# Fitting a minibinder to CheD, swap by swap

The surface this binder covers on CheD has three parts: an exposed strand near the N-terminus, a turn offering backbone hydrogen bonds, and surrounding loops that mix greasy and charged side chains. The target is a probable chemoreceptor glutamine deamidase from an unclassified Nitrospirota bacterium. All structures and binding effects described here are computed, not measured.

Target sequence: MHYTDRPALVITVLGSCLSVTMHDRRLGIAGICHGLLPECEDKRSCPSRCSDGFRYVECSIRQLIRLFDKAGSRRRDIEVKCFGGADMFTRRIEKPGLVSVGRQNITTAEKLLNREGLRIVKQDVGGLGGRKVLFYTHTGEVLLKRLSSAAAPLAGGKDASGKVNHP

Starting binder, 68 residues: QKFPFDLSDEEVLVLQELLASININEIIKEIREESKDPKEAEKIIQMIKKIYKSLMQILAEYMNRLSN

Computed backbone of the complex, before any changes:
């Protein structure tokens, strides 16, 4: 998680992890959080703060919201964007109908943000490929690069891993 | 750099998916159910928890990189 009132560039790489950016232009504050898993299974033994950083989408989003609330941010002033939640290593053939961790992370974030009265102004979520995200905290801008392009220029086809070399 | 190695973007993606696939609570439950020695089982469980937490912290560092 990163939360700041200063210009910064946060760089992250997303597979099934979900990242949420928040920017309040009026207060000049921004933040980004990440979750690897949708929600904590042991909610009853979470005394005050989990020290695991970005383990859970739900916990991470709530923590970031608390930071914005403490700063005096209003819901209508917060621009929210969501990225990631890919199904990187497709296992659907082995277990048809199973909801991927990436899809669960997306659903968890969308439900929580809606319940908190936060509107998602942009998202790039799901699919089969990884993402590289550049978050400019000063402007709230997010630049996104797909990482799972095919290796077509080198081999004329896609390798088994789905990796791509850029010519 | 805090770590003895440097991960590429692709290696960070692989680490991310490996950690997302681990059901730590189910692993702990199986150890407790299968153990003949509860004291030894709890020692192993604490080691597993420590290793898992350390791996999650390594991933967190790679996910929160700042540019100069």
């Amino acid at each position: 998680m990163h939360y700041t009132d200063r210009p910064a560039l946060v760089i992250t790489v997303l597979g099934s992890c979900l990242s949420v950016t928040m920017h309040d232009r009026r207060l000049g504050i921004a933040g980004i959080c990440h979750g690897l898993l949708p929600e904590c299974e042991d909610k009853r033994s979470c005394p005050s703060r989990c020290s695991d950083g970005f383990r859970y989408v739900e916990c991470s989003i709530r923590q970031l919201i608390r930071l914005f609330d403490k700063a005096g941010s209003r819901r209508r002033d917060i621009e929210v964007k969501c990225f990631g939640g890919a199904d990187m290593f497709t296992r659907r053939i082995e277990k048809p109908g199973l909801v991927s961790v990436g899809r669960q992370n997306i659903t968890t974030a969308e439900k929580l943000l809606n319940r908190e009265g936060l509107r998602i102004v942009k998202q790039d979520v799901g699919g089969l490929g990884g993402r590289k995200v550049l978050f400019y905290t000063h402007t709230g801008e997010v630049l996104l690069k797909r990482l799972s392009s095919a290796a077509a220029p080198l081999a004329g086809g896609k390798d088994a891993s789905g990796k791509v070399n850029h010519p | 750099q805090k770590f003895p190695f440097d991960l590429s973007d692709e290696e960070v993606l692989v680490l991310q998916e490996l950690l997302a696939s681990i059901n730590i609570n189910e692993i702990i439950k199986e150890i407790r159910e299968e153990s003949k020695d509860p004291k030894e089982a709890e020692k192993i469980i604490q080691m597993i928890k420590k290793i898992y937490k350390s791996l999650m912290q390594i991933l967190a560092e790679y996910m929160n990189r700042l540019s100069n």

The binder's first helix lies across target V13 through C17, and its third helix rests against target H34, L36, F54 and R55. A short C-terminal strand pairs with the backbone of target L9 and I11. Each step applies a few swaps to the incumbent, the best design so far.

## Step 1: V14P, E17V, L19I

With V14P, E17V and L19I in the first helix, the design underperforms badly in silico and is dropped. Binder E17 had hydrogen-bonded to target S16 and leaned on M88 and F89, while the other two only grazed the target. No reliable complex emerges, plausibly because proline disrupts the helix.

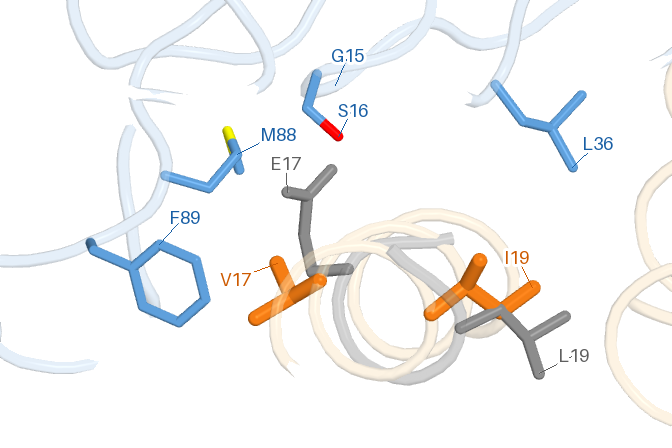
E17V and L19I near target S16, L36, M88 and F89, with old side chains gray, new ones orange and target residues blue. Each close-up shows one of several predicted models, with close polar atoms joined by dashes; the description keeps to bonds found in a majority of the models.

## Step 2: D9M, L13W, Q16A

D9M, L13W and Q16A make the modelled interaction far weaker, so the incumbent stays. These first-helix swaps remove the charge paired with target K132, add a bulky ring beside target V13 and L14, and delete the amide bonded to the backbone of target V13, G15, S16 and C17. Any of these could explain why the binder cannot be placed with confidence.

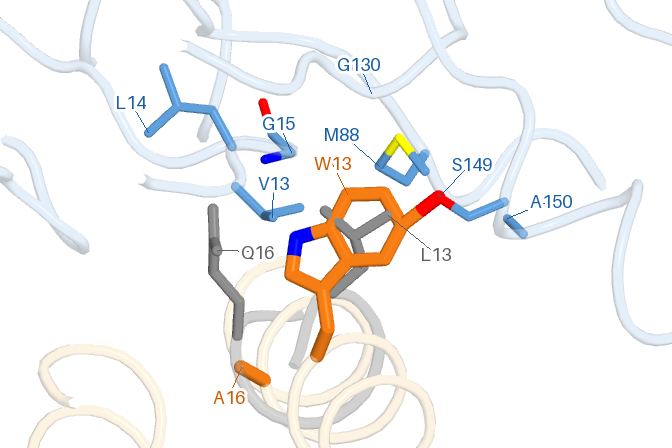
L13W and Q16A beside target V13, L14, G15 and G130.

## Step 3: V14L, L59I, M63L

V14L, L59I and M63L come out about level by the score and are not kept. Binder position 14 makes no lasting contact. In the third helix, I59 retains target L36, and L63 retains target C17 and H34. Both let go of target F54, while binder L19 gains target L36 and L37, perhaps in compensation.

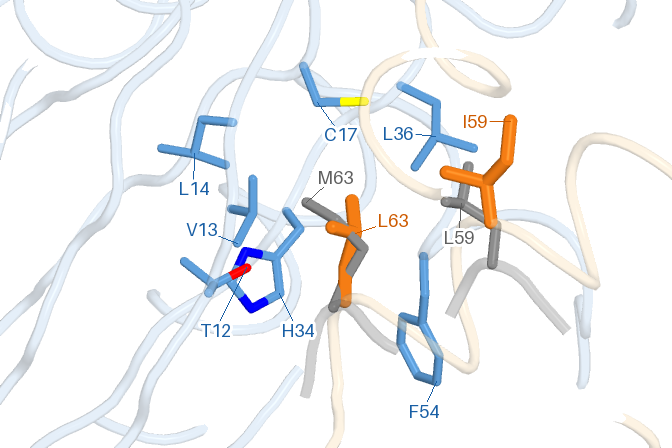
M63L and L59I among target C17, H34, L36 and F54.

## Step 4: E10Y, L59F

The pair E10Y and L59F is inferior by the score and is discarded. Binder Y10 reaches target S148 and F59 stays on target L36, but binder M63 loses target C17 and H34. The larger ring may be displacing its neighbour one helical turn away.

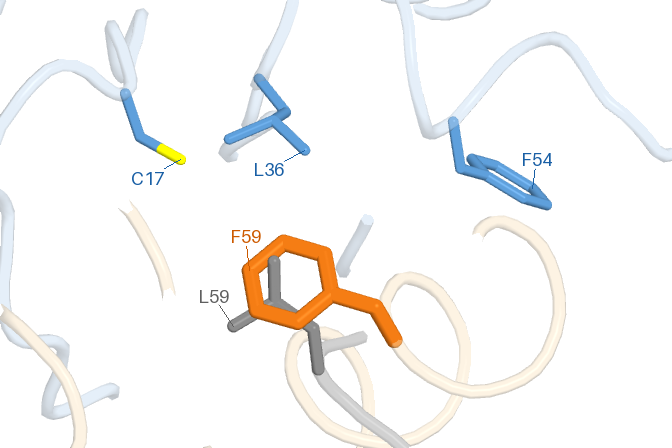
L59F with target C17, L36 and F54.

## Step 5: A20L, N25Y

After A20L and N25Y, the modelled interaction gets weaker, and the incumbent holds. Binder L20 touches target L37 as well as L36. In the second helix, Y25 rests against target E41, where asparagine made a hydrogen bond. Binder Q16 and E17 also lose some packing, suggesting that the added bulk shifts the first helix.

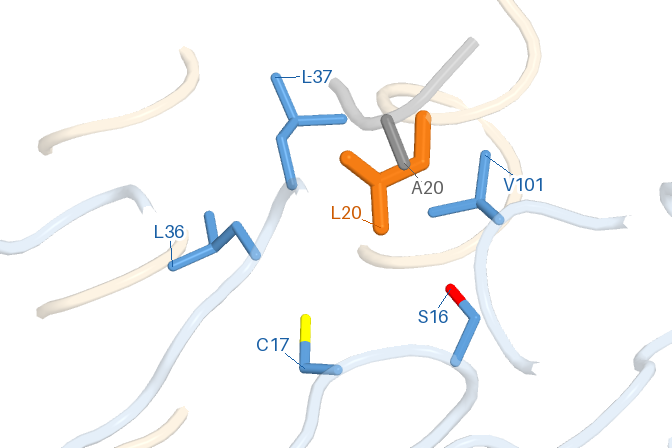
A20L near target L36, L37 and V101.

## Step 6: D9Y, E17I

Carrying D9Y and E17I, the binder underperforms in silico, so neither swap survives. Binder Y9 still lies against target V13 and K132 but cannot form the salt bridge. Binder I17 keeps target M88 and F89 while giving up the hydrogen bonds to S16. Losing polar contacts without finding new partners is a likely cost.

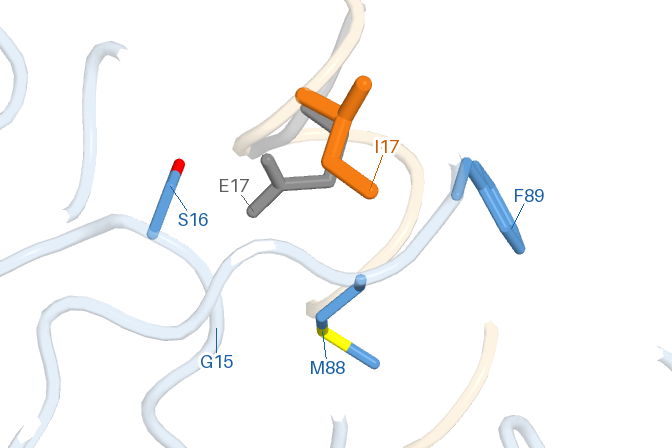
E17I facing target S16, M88 and F89.

## Step 7: M56L, N64A, R65M

M56L, N64A and R65M give a design that is inferior by the score and is set aside. Binder L56 preserves the contacts with target L36 and R55, and M65 preserves the backbone pairing with target I11. Suspicion falls on the loop before the strand, where A64 cannot make asparagine's hydrogen bonds to target M1 and H34.

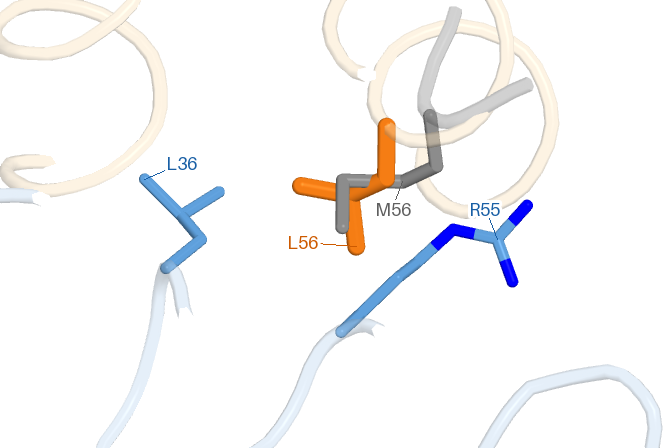
M56L against target L36 and R55.

## Step 8: E17R, L59V, Y62L

The modelled interaction gets much weaker with E17R, L59V and Y62L, and all are rejected. The swaps reverse a charge beside target M88 and F89, shorten the side chain on target L36, and remove a ring that brushed target I11. Without a dependable model of the complex, contacts cannot identify the cause.

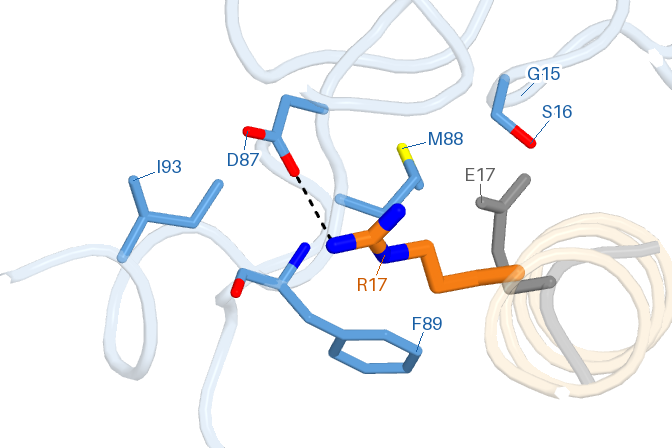
E17R near target S16, D87, M88 and F89.

## Step 9: L13T, Q16I, K53Y

L13T, Q16I and K53Y underperform by a wide margin in silico, leaving the incumbent in place. No trustworthy arrangement is found. Threonine offers less greasy surface to target V13 and L14, and isoleucine's side chain cannot hydrogen-bond to the target turn. Both seem likelier culprits than replacing the lysine that bonded to target S51.

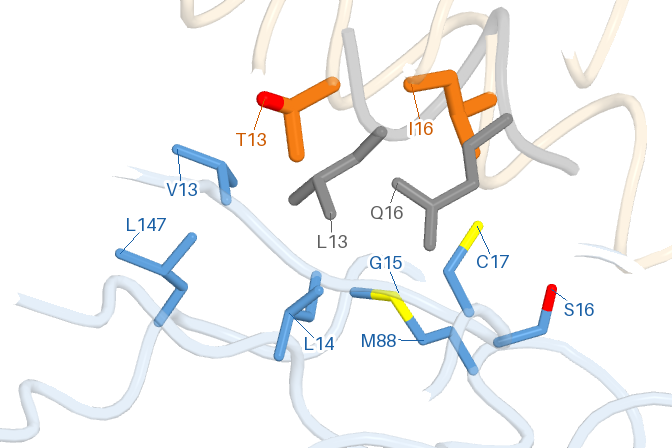
L13T and Q16I along target V13 through C17.

## Step 10: E10D, M63S

With E10D and M63S, the design is far inferior by the score and goes no further. Its placement on CheD is uncertain. Binder E10 had no stable target contact, whereas M63 nestled against target C17, H34 and F54. A small, polar serine probably leaves that space unfilled.

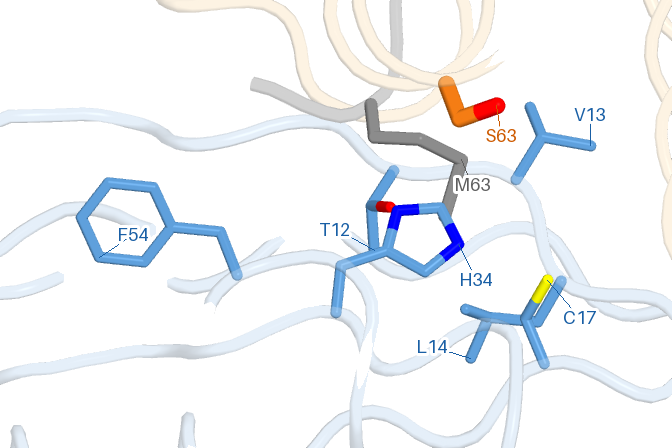
M63S amid target T12, C17, H34 and F54.

## Step 11: E17F, R65W, L66Q

E17F, R65W and L66Q weaken the modelled interaction and are not retained. Binder F17 touches only target F89, losing S16 and M88. On the binder strand, W65 maintains the pairing with target I11, while Q66 trades packing against target H2 and V10 for a hydrogen bond to H2. Lost packing at either site could be responsible.

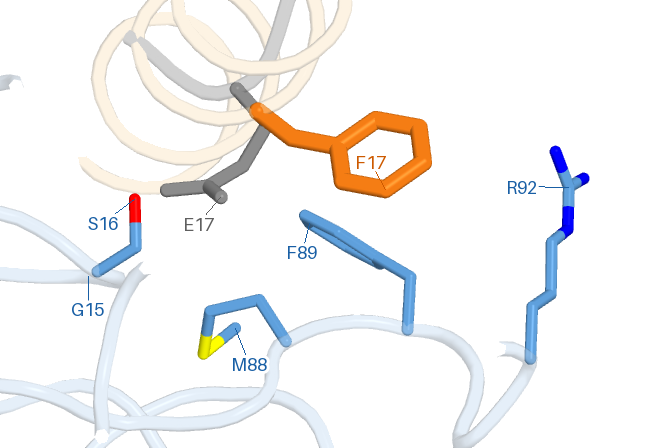
E17F beside target S16, M88 and F89.

## Step 12: V12I, L13V, M63N

The combination of V12I, L13V and M63N underperforms heavily in silico and is abandoned. Binder I12 gains packing with target V13, but the new valine misses target G130. Binder N63 hydrogen-bonds to target T12, V13 and H34 yet leaves C17 and F54, and binder Q16 loses part of its grip on the turn. The new polar bonds apparently cannot repay these losses.

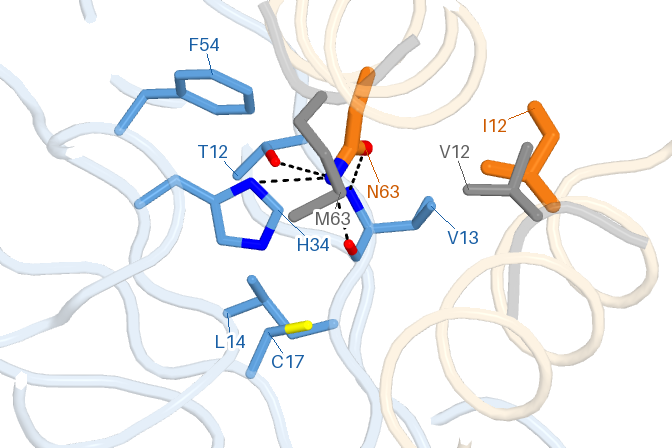
M63N and V12I with target T12, V13, C17 and H34.

## Step 13: E17L, K53R

E17L and K53R leave the modelled interaction about unchanged, and the starting design remains the incumbent. Binder L17 contacts only target F89, and R53 merely skims target S51. The hydrogen bonds from binder position 17 to target S16 therefore look dispensable, which shifts suspicion in steps 6 and 11 toward the accompanying swaps.

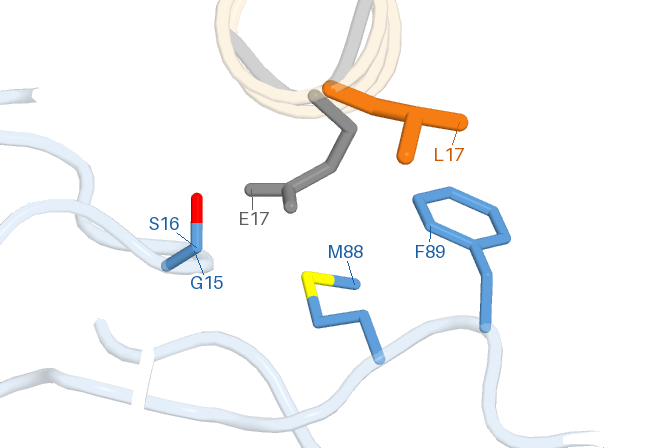
E17L next to target S16, M88 and F89.

## Step 14: L13Q, A60S, N64W

By the score, L13Q, A60S and N64W together are inferior, so none is adopted. Binder Q13 bonds to the backbone of target L14, and S60 stays on target F54. Binder W64 spreads across target H2, V10, T12 and I32 through H34, but forfeits asparagine's hydrogen bonds. That loss, or the cost of burying an amide at position 13, may outweigh the broader contact.

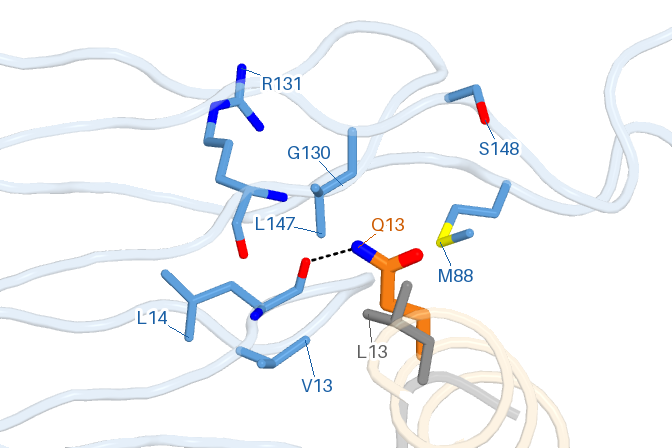
L13Q among target V13, L14, M88 and L147.

## Step 15: L66V, S67I

With L66V and S67I, the design outperforms the incumbent in silico and replaces it. Binder V66 keeps target H2 but releases V10, I67 holds target L9 through backbone and side chain as serine did, and N64 gains packing with target H34. These modest contact changes explain little. Valine and isoleucine both favor extended backbones, so they may steady the binder's strand.

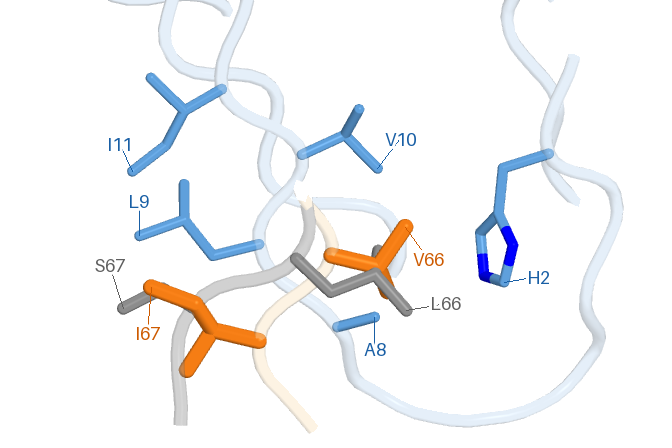
L66V and S67I alongside target H2, L9, V10 and I11.

## Step 16: M63L, N64E, R65K

Adding M63L, N64E and R65K makes the modelled interaction stronger, and all three carry forward. Binder L63 keeps target C17 and the backbone bond to T12, exchanging H34 and F54 for L36. Binder E64 loses the hydrogen bond to target M1, retains the one to H34 and adds packing with V10. Binder K65 continues the pairing with target I11. The helix-to-strand junction may fit better, though no single swap can be credited.

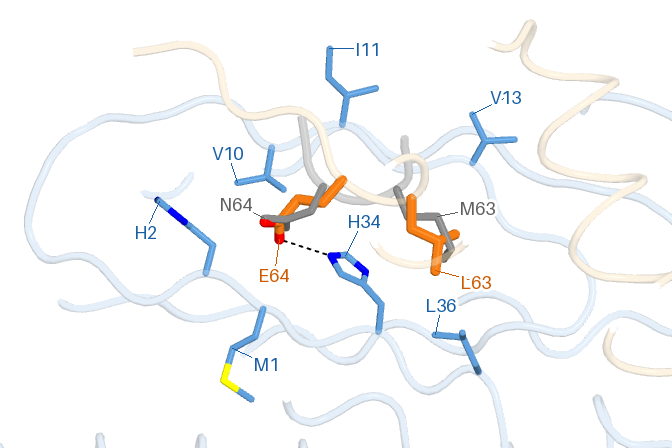
M63L and N64E near target M1, V10, H34 and L36.

## Step 17: E17A, V66I

E17A and V66I prove far inferior by the score, and the incumbent stands. Binder I66 touches target H2 as valine did. Binder A17 removes a like-charge encounter with target D87 but loses M88. Elsewhere, binder L19 comes away from target L36, and binder M56 from target L37 and Y56. Alanine may be too small to keep the helices seated, although its effect is not isolated.

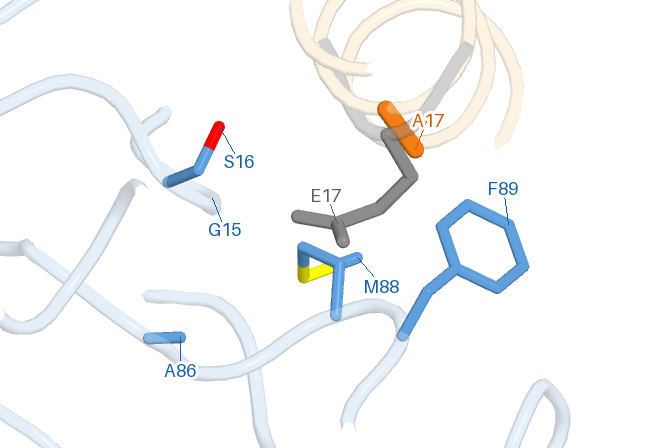
E17A by target S16, M88 and F89.

## The final design: M63L, N64E, R65K, L66V, S67I

The best design is the one from step 16, which includes the swaps of step 15. It far outperforms the start in silico, and its interface is predicted with confidence.

Final sequence: QKFPFDLSDEEVLVLQELLASININEIIKEIREESKDPKEAEKIIQMIKKIYKSLMQILAEYLEKVIN

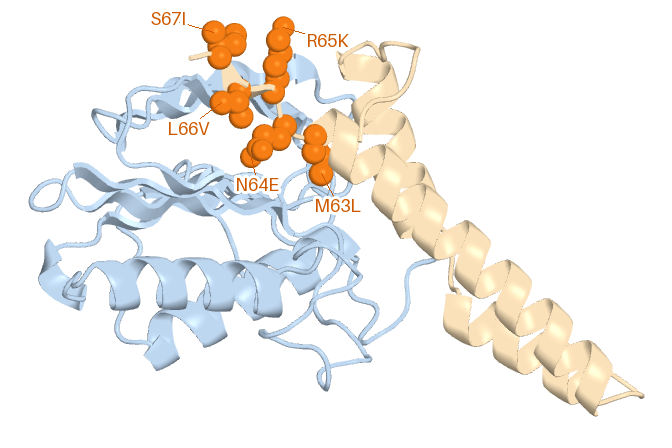
The whole final complex, with the target pale blue, the binder pale orange and the side chains that differ from the start as orange spheres.

## What CheD wants from a binder

Because the swaps came in groups, preferences at single positions are inferences. On the binder's first helix, the predictions favor D9 for its salt bridge to target K132, leucine at 13 against target V13 and L14, and Q16 bonded to the backbone of the target turn. Position 17 seems to accept glutamate or leucine beside target F89.

On the third helix, they favor medium-sized hydrophobic side chains at 56, 59 and 63, gathered around target L36 and C17. Nearby, binder K53 pairs with target D52. Position 64 appears to need a polar side chain that can hydrogen-bond to target H34. The strand pairs with target L9 and I11 through its backbone, and fares best with valine at 66 and isoleucine at 67.

The predictions argue against proline in the first helix, replacing binder L13 or Q16, alanine at 17, and small polar residues at 63. They also discourage adding bulk for its own sake: every design that introduces an aromatic ring underperforms in silico, even when the ring finds new contacts.